Researcher: The surface this nanobody covers combines helices and strands, with hydrophobic patches set among charged side chains. It belongs to a NIPSNAP family protein from Streptomyces.

The target sequence is: MITCVVKYVIDPAKTEAFERFGRRWMTLVDAHGGTHHGYYLPAEGASDEALALFSFPGLAEYEKYRGLFGRHPDFIEADRIRDESGCVLRYERTFMRPLDPDD

The starting nanobody is: EVQLVESGGGLVQPGGSLTLSCAASGFAFEFHPMAWYRQAPGKKRELVAGIGLLGGANYADSVKGRFTISRDNAKNSVYLQMNSLRAEDTAVYYCAAESETQYPRYPSYYWGQGTLVTVSS

A model of the two together, with the target as the first chain:
């Protein structure tokens, strides 16, 4: 299992658009082989940082999901929300392995 | 630090072949899509070939059937086999790795310094 960690720099004046974008993206991940763990928005501290976490069973499932970007209508519509509003200034995607709570 | 080091460029006759190599370091290579771009003098840098995490390849129309991209995750390397070379393939060829930091509407890459390929009689 592999977890995608996405750190966003957002425009604080455009949080409503970012929330619409995030809600759609949570659905897209869940519909296309992943599990979304949520978006985390500014509450206290920096006003322009947000975090999203989601997981796939492995890189093969992740690469299938990535293949829908710019092609699947629902991904295109989510991208349009982000791009037309300008709510995301940049983002950084990293991969982490989850720590299992066993043993 | 991220480093991408290209090699294998040179002078070749039309119809000839070259293999370009790119050695990568400073990042977890297996998590990054890789690509080759090229730039002829006075022209825009253009995509030649891309390769996904598990080896899925895509090519510019102008090189399909002549060029092959491959990757070796054990060696942190990406390759471009160039066959049936033509004068219009003359360019500086750049290795690129998709960056973990992205901006909306355009891809962000780490870049090598380039290797020159000259196809001339």
């Amino acid at each position: 299992m592999i977890t995608c960690v996405v750190k966003y720099v957002i425009d604080p004046a455009k949080t409503e658009a970012f929330e619409r974008f995030g809600r759609r993206w949570m659905t897209l991940v869940d519909a296309h082989g992943g599990t979304h763990h949520g978006y985390y928005l500014p509450a206290e501290g920096a006003s322009d940082e947000a975090l999203a976490l989601f997981s796939f069973p492995g890189l093969a499932e992740y690469e299938k999901y990535r293949g829908l970007f710019g092609r699947h209508p629902d991904f295109i519509e989510a991208d349009r929300i982000r791009d037309e509003s300008g709510c995301v200034l940049r983002y950084e995607r990293t991969f982490m392995r989850p720590l299992d709570p066993d043993d | 630090e991220v480093q991408l080091v290209e090699s294998g460029g040179g002078l070749v006759q039309p119809g000839g072949s070259l293999t370009l190599s790119c050695a990568a370091s400073g990042f977890a290579f297996e998590f990054h899509p890789m690509a080759w771009y090229r730039q002829a003098p006075g022209k825009k840098r253009e995509l030649v070939a891309g390769i996904g995490l598990l080896g899925g390849a895509n090519y510019a129309d102008s090189v399909k059937g002549r060029f092959t991209i491959s990757r070796d995750n054990a060696k942190n390397s990406v390759y471009l086999q160039m066959n049936s070379l033509r004068a219009e393939d003359t360019a500086v060829y750049y290795c690129a790795a998709e960056s973990e930091t992205q901006y909306p509407r355009y891809p962000s890459y780490y870049w090598g310094q380039g290797t020159l390929v000259t196809v001339s009689s």

How do they meet?

Modeller: CDR1 rests on target Ile2, Leu59 and Phe95, CDR2 meets the helix around target Glu63, and CDR3 pairs its backbone with target Tyr91 and Arg93. Numbering is sequential, not an antibody scheme. All structures and outcomes here are computed, not measured. Each trial is compared with the parent, the best design so far.

Researcher: What does L53I+Y103F do?

Modeller: It is predicted to bind worse. In the parent, Leu53 touches target Tyr62 and Glu63, and Tyr103 lies against target Arg90. The variant cannot be placed reliably, so either the altered branching or the missing hydroxyl could matter.

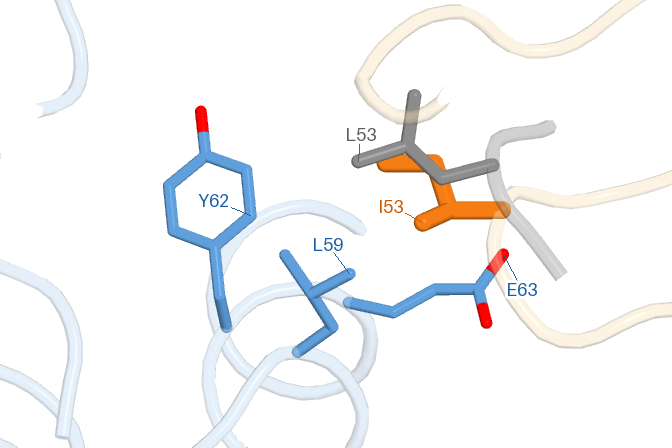
L53I near target Leu59, Tyr62 and Glu63, with the old side chain gray, the new one orange and target residues blue. In every panel, a dashed line is a polar contact in that particular model; the description keeps to bonds found in a majority of the models.

Researcher: And T101I?

Modeller: Predicted affinity is higher, so it is carried forward. Binder Thr101 only grazes target Tyr91 and Glu92, whereas isoleucine settles against Glu92, probably covering the nonpolar stem of that side chain.

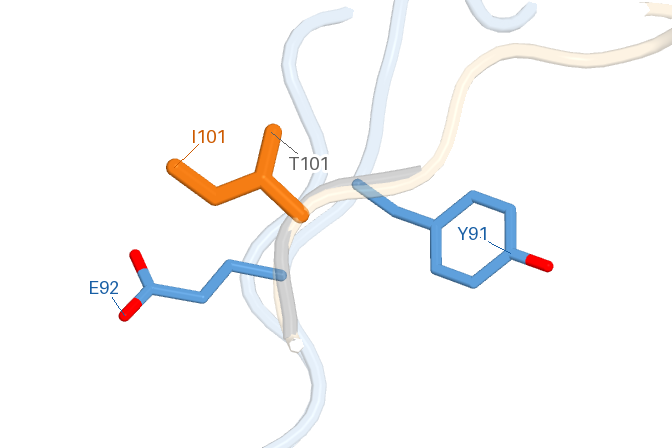
T101I beside target Tyr91 and Glu92.

Researcher: What about F31L?

Modeller: It scores below the parent. Binder Phe31 spans target Leu59 and Phe95, but leucine reaches only Phe95. This hydrophobic patch seems to suit the broader ring.

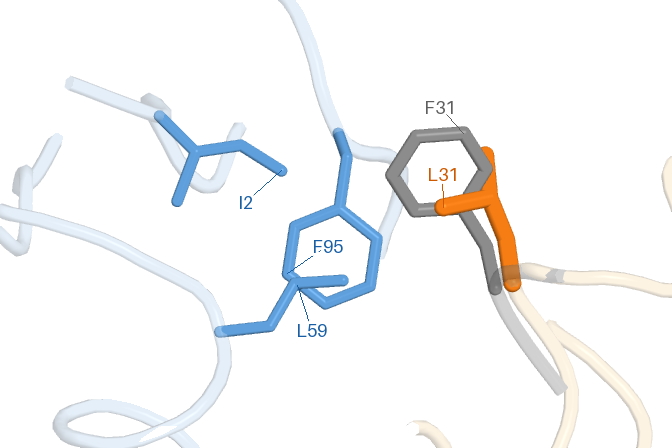
F31L with target Ile2, Leu59 and Phe95.

Researcher: How does E98Q+Q102M fare?

Modeller: It is expected to be a far weaker binder. The parent's Glu98 forms a salt bridge with target Arg66, and its Gln102 pairs backbones with target Tyr91. Losing the charge is a plausible cause, but the variant's placement is uncertain and neither mutation is isolated.

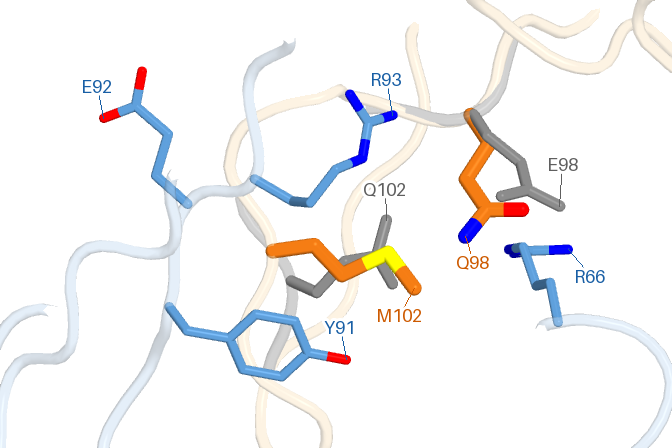
E98Q+Q102M laid onto the parent's pose, with target Arg66, Tyr91, Glu92 and Arg93.

Researcher: What happens with L53G+R105Y?

Modeller: Predicted affinity is far lower, and no dependable pose emerges. Glycine removes the side chain resting on target Tyr62 and Glu63, while tyrosine replaces an arginine that hydrogen-bonds to the backbone of target Asp83. Either loss could contribute.

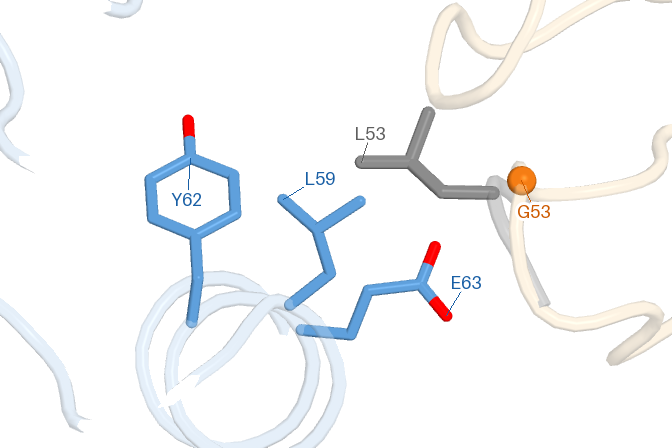
L53G laid onto the parent's pose, with target Leu59, Tyr62 and Glu63.

Researcher: And P104V?

Modeller: It is predicted to weaken binding. Binder Pro104 nestles against target Arg82 and Val88, while the valine variant has no trustworthy placement. Proline restricts the backbone, which may hold CDR3 in shape.

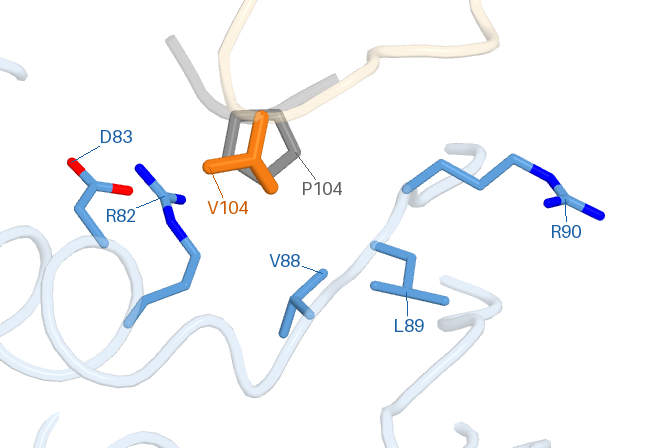
P104V among target Arg82, Asp83, Val88, Leu89 and Arg90.

Researcher: What comes of G52L?

Modeller: It is predicted to bind better and becomes the parent. Binder Gly52 hardly reaches target Glu63, but leucine lies against both Glu63 and Arg66, apparently filling empty space. Packing on Glu63 also passes from binder Leu53 to Leu54, and binder Gly56 gains a backbone hydrogen bond to it.

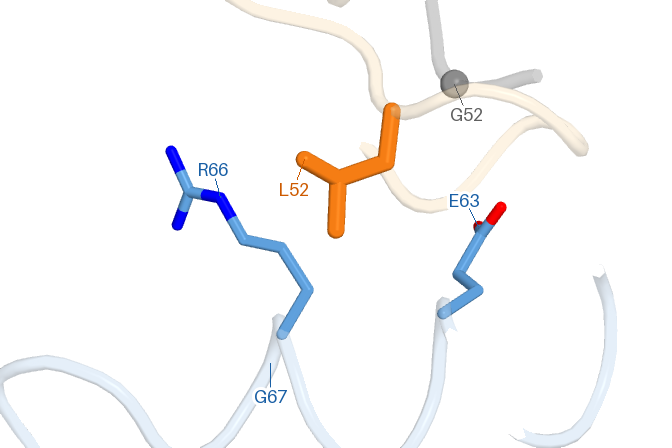
G52L beside target Glu63, Arg66 and Gly67.

Researcher: How about L53I+L54K?

Modeller: It scores far below the parent. Binder Ile53 touches target Glu63 but loses the backbone hydrogen bond to it, along with contact with target Phe95. Binder Pro104 also leaves target Arg82. The lysine keeps leucine's contacts, though its charge may sit poorly by target Leu59 and Ala60. The two effects cannot be separated.

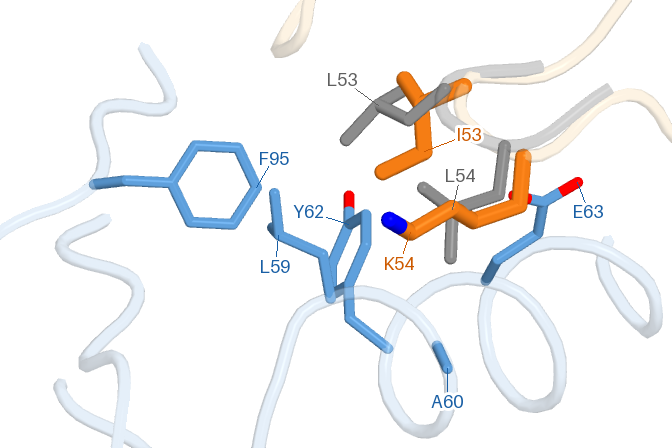
L53I+L54K with target Leu59, Ala60, Tyr62, Glu63 and Phe95.

Researcher: And L53M+Q102E?

Modeller: Predicted affinity is lower. Binder Met53 trades packing on target Phe95 for Glu63, although binder Phe31 gains target Ile2. Binder Glu102 keeps the pairing with target Tyr91. The lost aromatic contact or the added charge might be responsible.

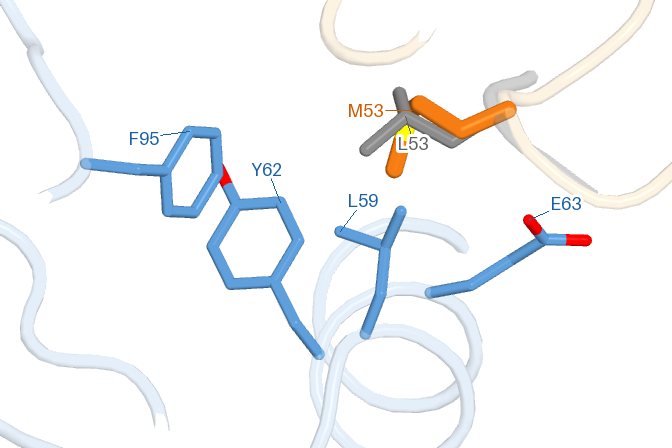
L53M near target Leu59, Tyr62, Glu63 and Phe95.

Researcher: What does P33E give?

Modeller: It is predicted to bind worse. Binder Pro33 has no lasting contact, and glutamate forms a salt bridge with target Arg66. However, the pose shifts and binder Glu98 loses its own bridge to that arginine. The new pair seems merely to displace the old one, and new CDR3 hydrogen bonds apparently do not compensate.

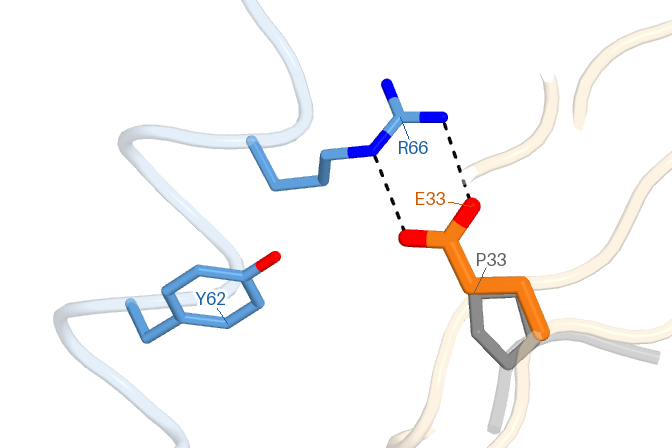
P33E with target Tyr62 and Arg66.

Researcher: What about H32R+N58D?

Modeller: It is expected to be a stronger binder, and both mutations are kept. Binder Asp58 forms a salt bridge with target Arg71, where asparagine had no steady partner, and binder Phe31 picks up target Ile2. Neither residue at binder position 32 makes a lasting contact, so the bridge is the likelier explanation, though it is not isolated.

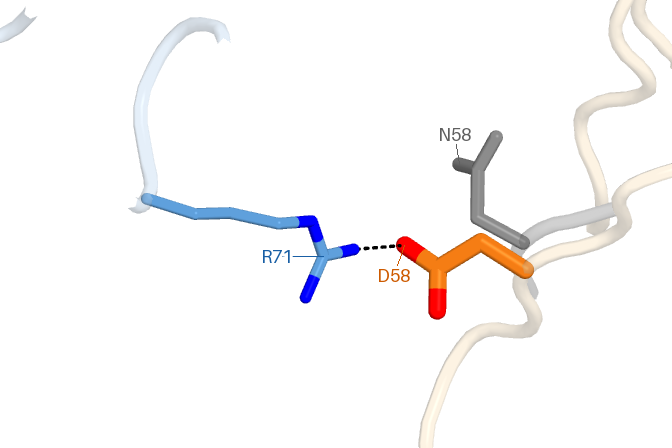
N58D beside target Arg71.

Researcher: How does L52G+Y103D compare?

Modeller: It is predicted to bind far worse, with no reliable pose. Glycine gives up leucine's packing on target Glu63 and Arg66, and aspartate removes the ring lying on target Arg90. An opposite charge for that arginine evidently does not rescue the pair.

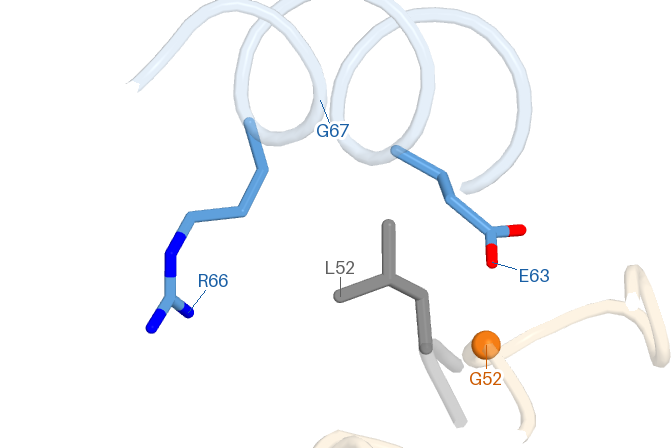
L52G with target Glu63, Arg66 and Gly67.

Researcher: And Q102W?

Modeller: Predicted affinity is about the same, so the parent stays. Tryptophan keeps the backbone pairing with target Tyr91 and also reaches Arg82, Val88 and Arg90. Meanwhile binder Pro104 moves from target Val88 to Leu89, and binder Arg105 stops packing on target Asp83, so gains and losses may cancel.

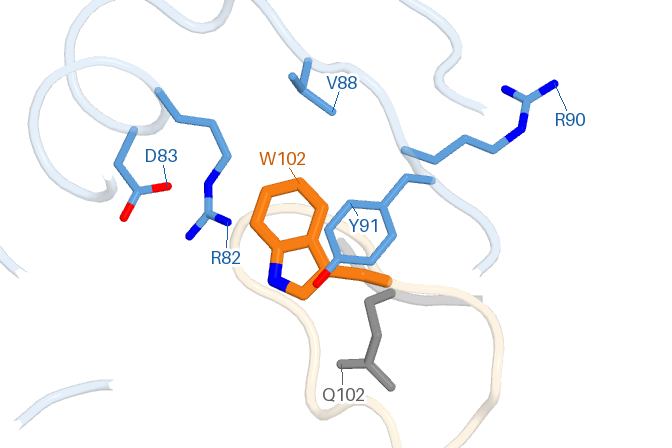
Q102W among target Arg82, Asp83, Val88, Arg90 and Tyr91.

Researcher: What does P104Y do?

Modeller: It is predicted to weaken binding greatly. Tyrosine touches target Asp83 and Gly86 and hydrogen-bonds to the Asp83 backbone, but abandons proline's place on target Arg82 and Val88. As with valine, proline's shape and rigidity seem hard to replace.

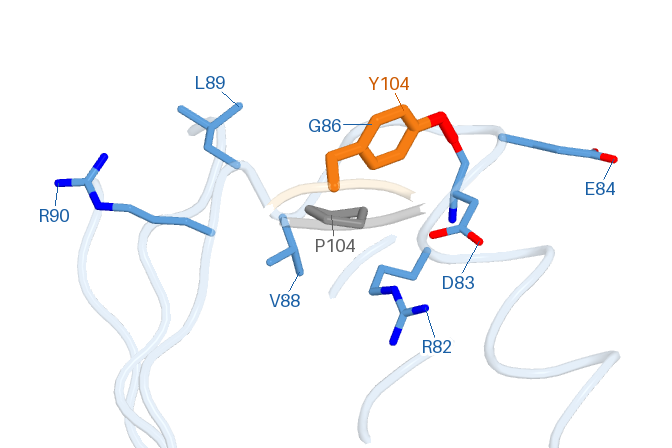
P104Y with target Arg82, Asp83, Glu84, Gly86, Val88, Leu89 and Arg90.

Researcher: How about L52I+R105K?

Modeller: It scores about level with the parent and is not kept. Isoleucine still covers target Glu63 and Arg66, and lysine still rests on target Asp83. Binder Gly55 adds a backbone hydrogen bond to Glu63 without evident benefit.

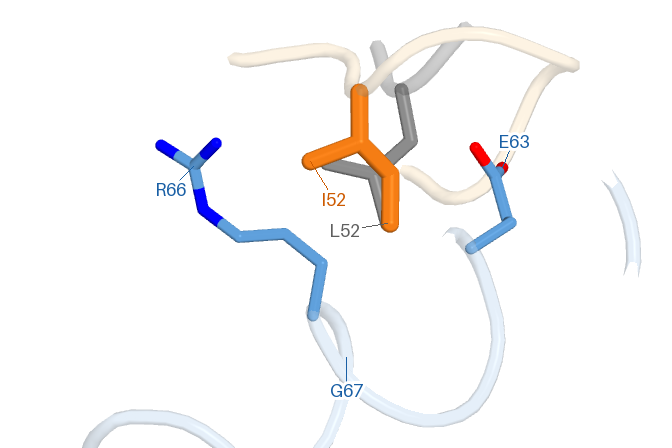
L52I beside target Glu63, Arg66 and Gly67.

Researcher: And E30I+L53Y?

Modeller: It is predicted to strengthen binding, and both mutations are kept. Binder Ile30 rests on target Leu59, which glutamate only brushed. In this parent, Leu53 touches just target Leu59 and Tyr62. Tyrosine extends that to Glu63, Arg66 and Phe95, with a backbone hydrogen bond to Glu63. Both plausibly improve coverage of the patch, but their shares are unknown.

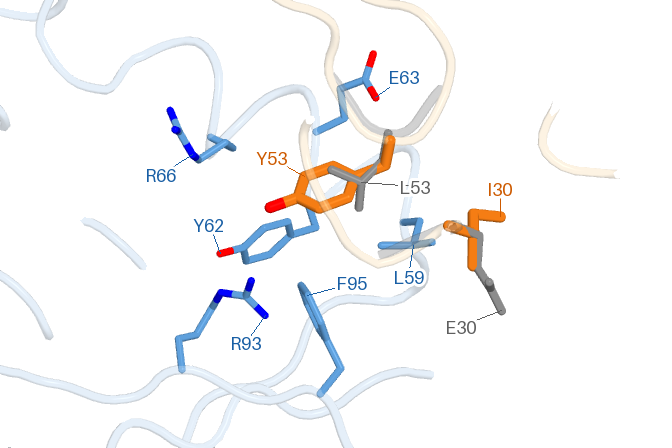
E30I+L53Y with target Leu59, Tyr62, Glu63, Arg66, Arg93 and Phe95.

Researcher: Which design is best overall?

Modeller: The one carrying E30I+H32R+G52L+L53Y+N58D+T101I. It is predicted to bind far better than the start, with a confidently modelled interface.

Its sequence is: EVQLVESGGGLVQPGGSLTLSCAASGFAFIFRPMAWYRQAPGKKRELVAGILYLGGADYADSVKGRFTISRDNAKNSVYLQMNSLRAEDTAVYYCAAESEIQYPRYPSYYWGQGTLVTVSS

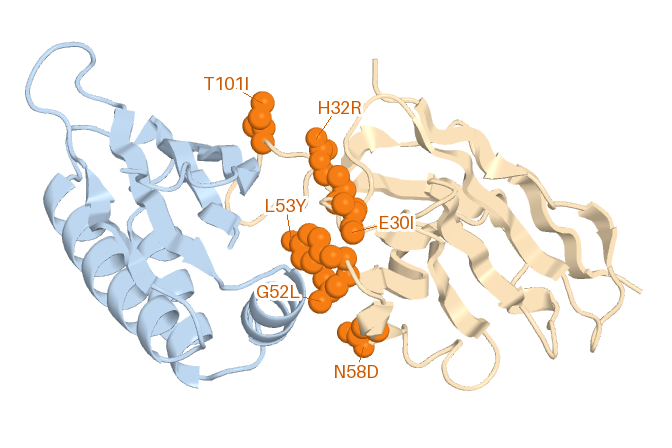
The final complex, with the target pale blue, the binder pale orange and side chains that differ from the start as orange spheres.

Researcher: What does this target want from a binder?

Modeller: The predictions favor hydrophobic and aromatic cover around target Leu59, Tyr62 and Phe95, supplied by binder Ile30, Phe31, Tyr53 and Leu54. They favor leucine or isoleucine at binder position 52, with CDR2 backbone hydrogen bonds to target Glu63. Binder Glu98 pairs with target Arg66. An acid at binder position 58 may help, though its bridge is not among the final contacts.

In CDR3, they favor backbone pairing from binder positions 100 and 102 to target Arg93 and Tyr91, supported by binder Ile101, Tyr103, Pro104 and a basic residue at 105. They argue against replacing binder Pro104, shrinking Phe31 or adding an acid that competes for target Arg66. Less certainly, since these came in pairs, they disfavor neutralizing binder Glu98, charging position 54 or 103, and placing glycine, isoleucine or methionine at 53.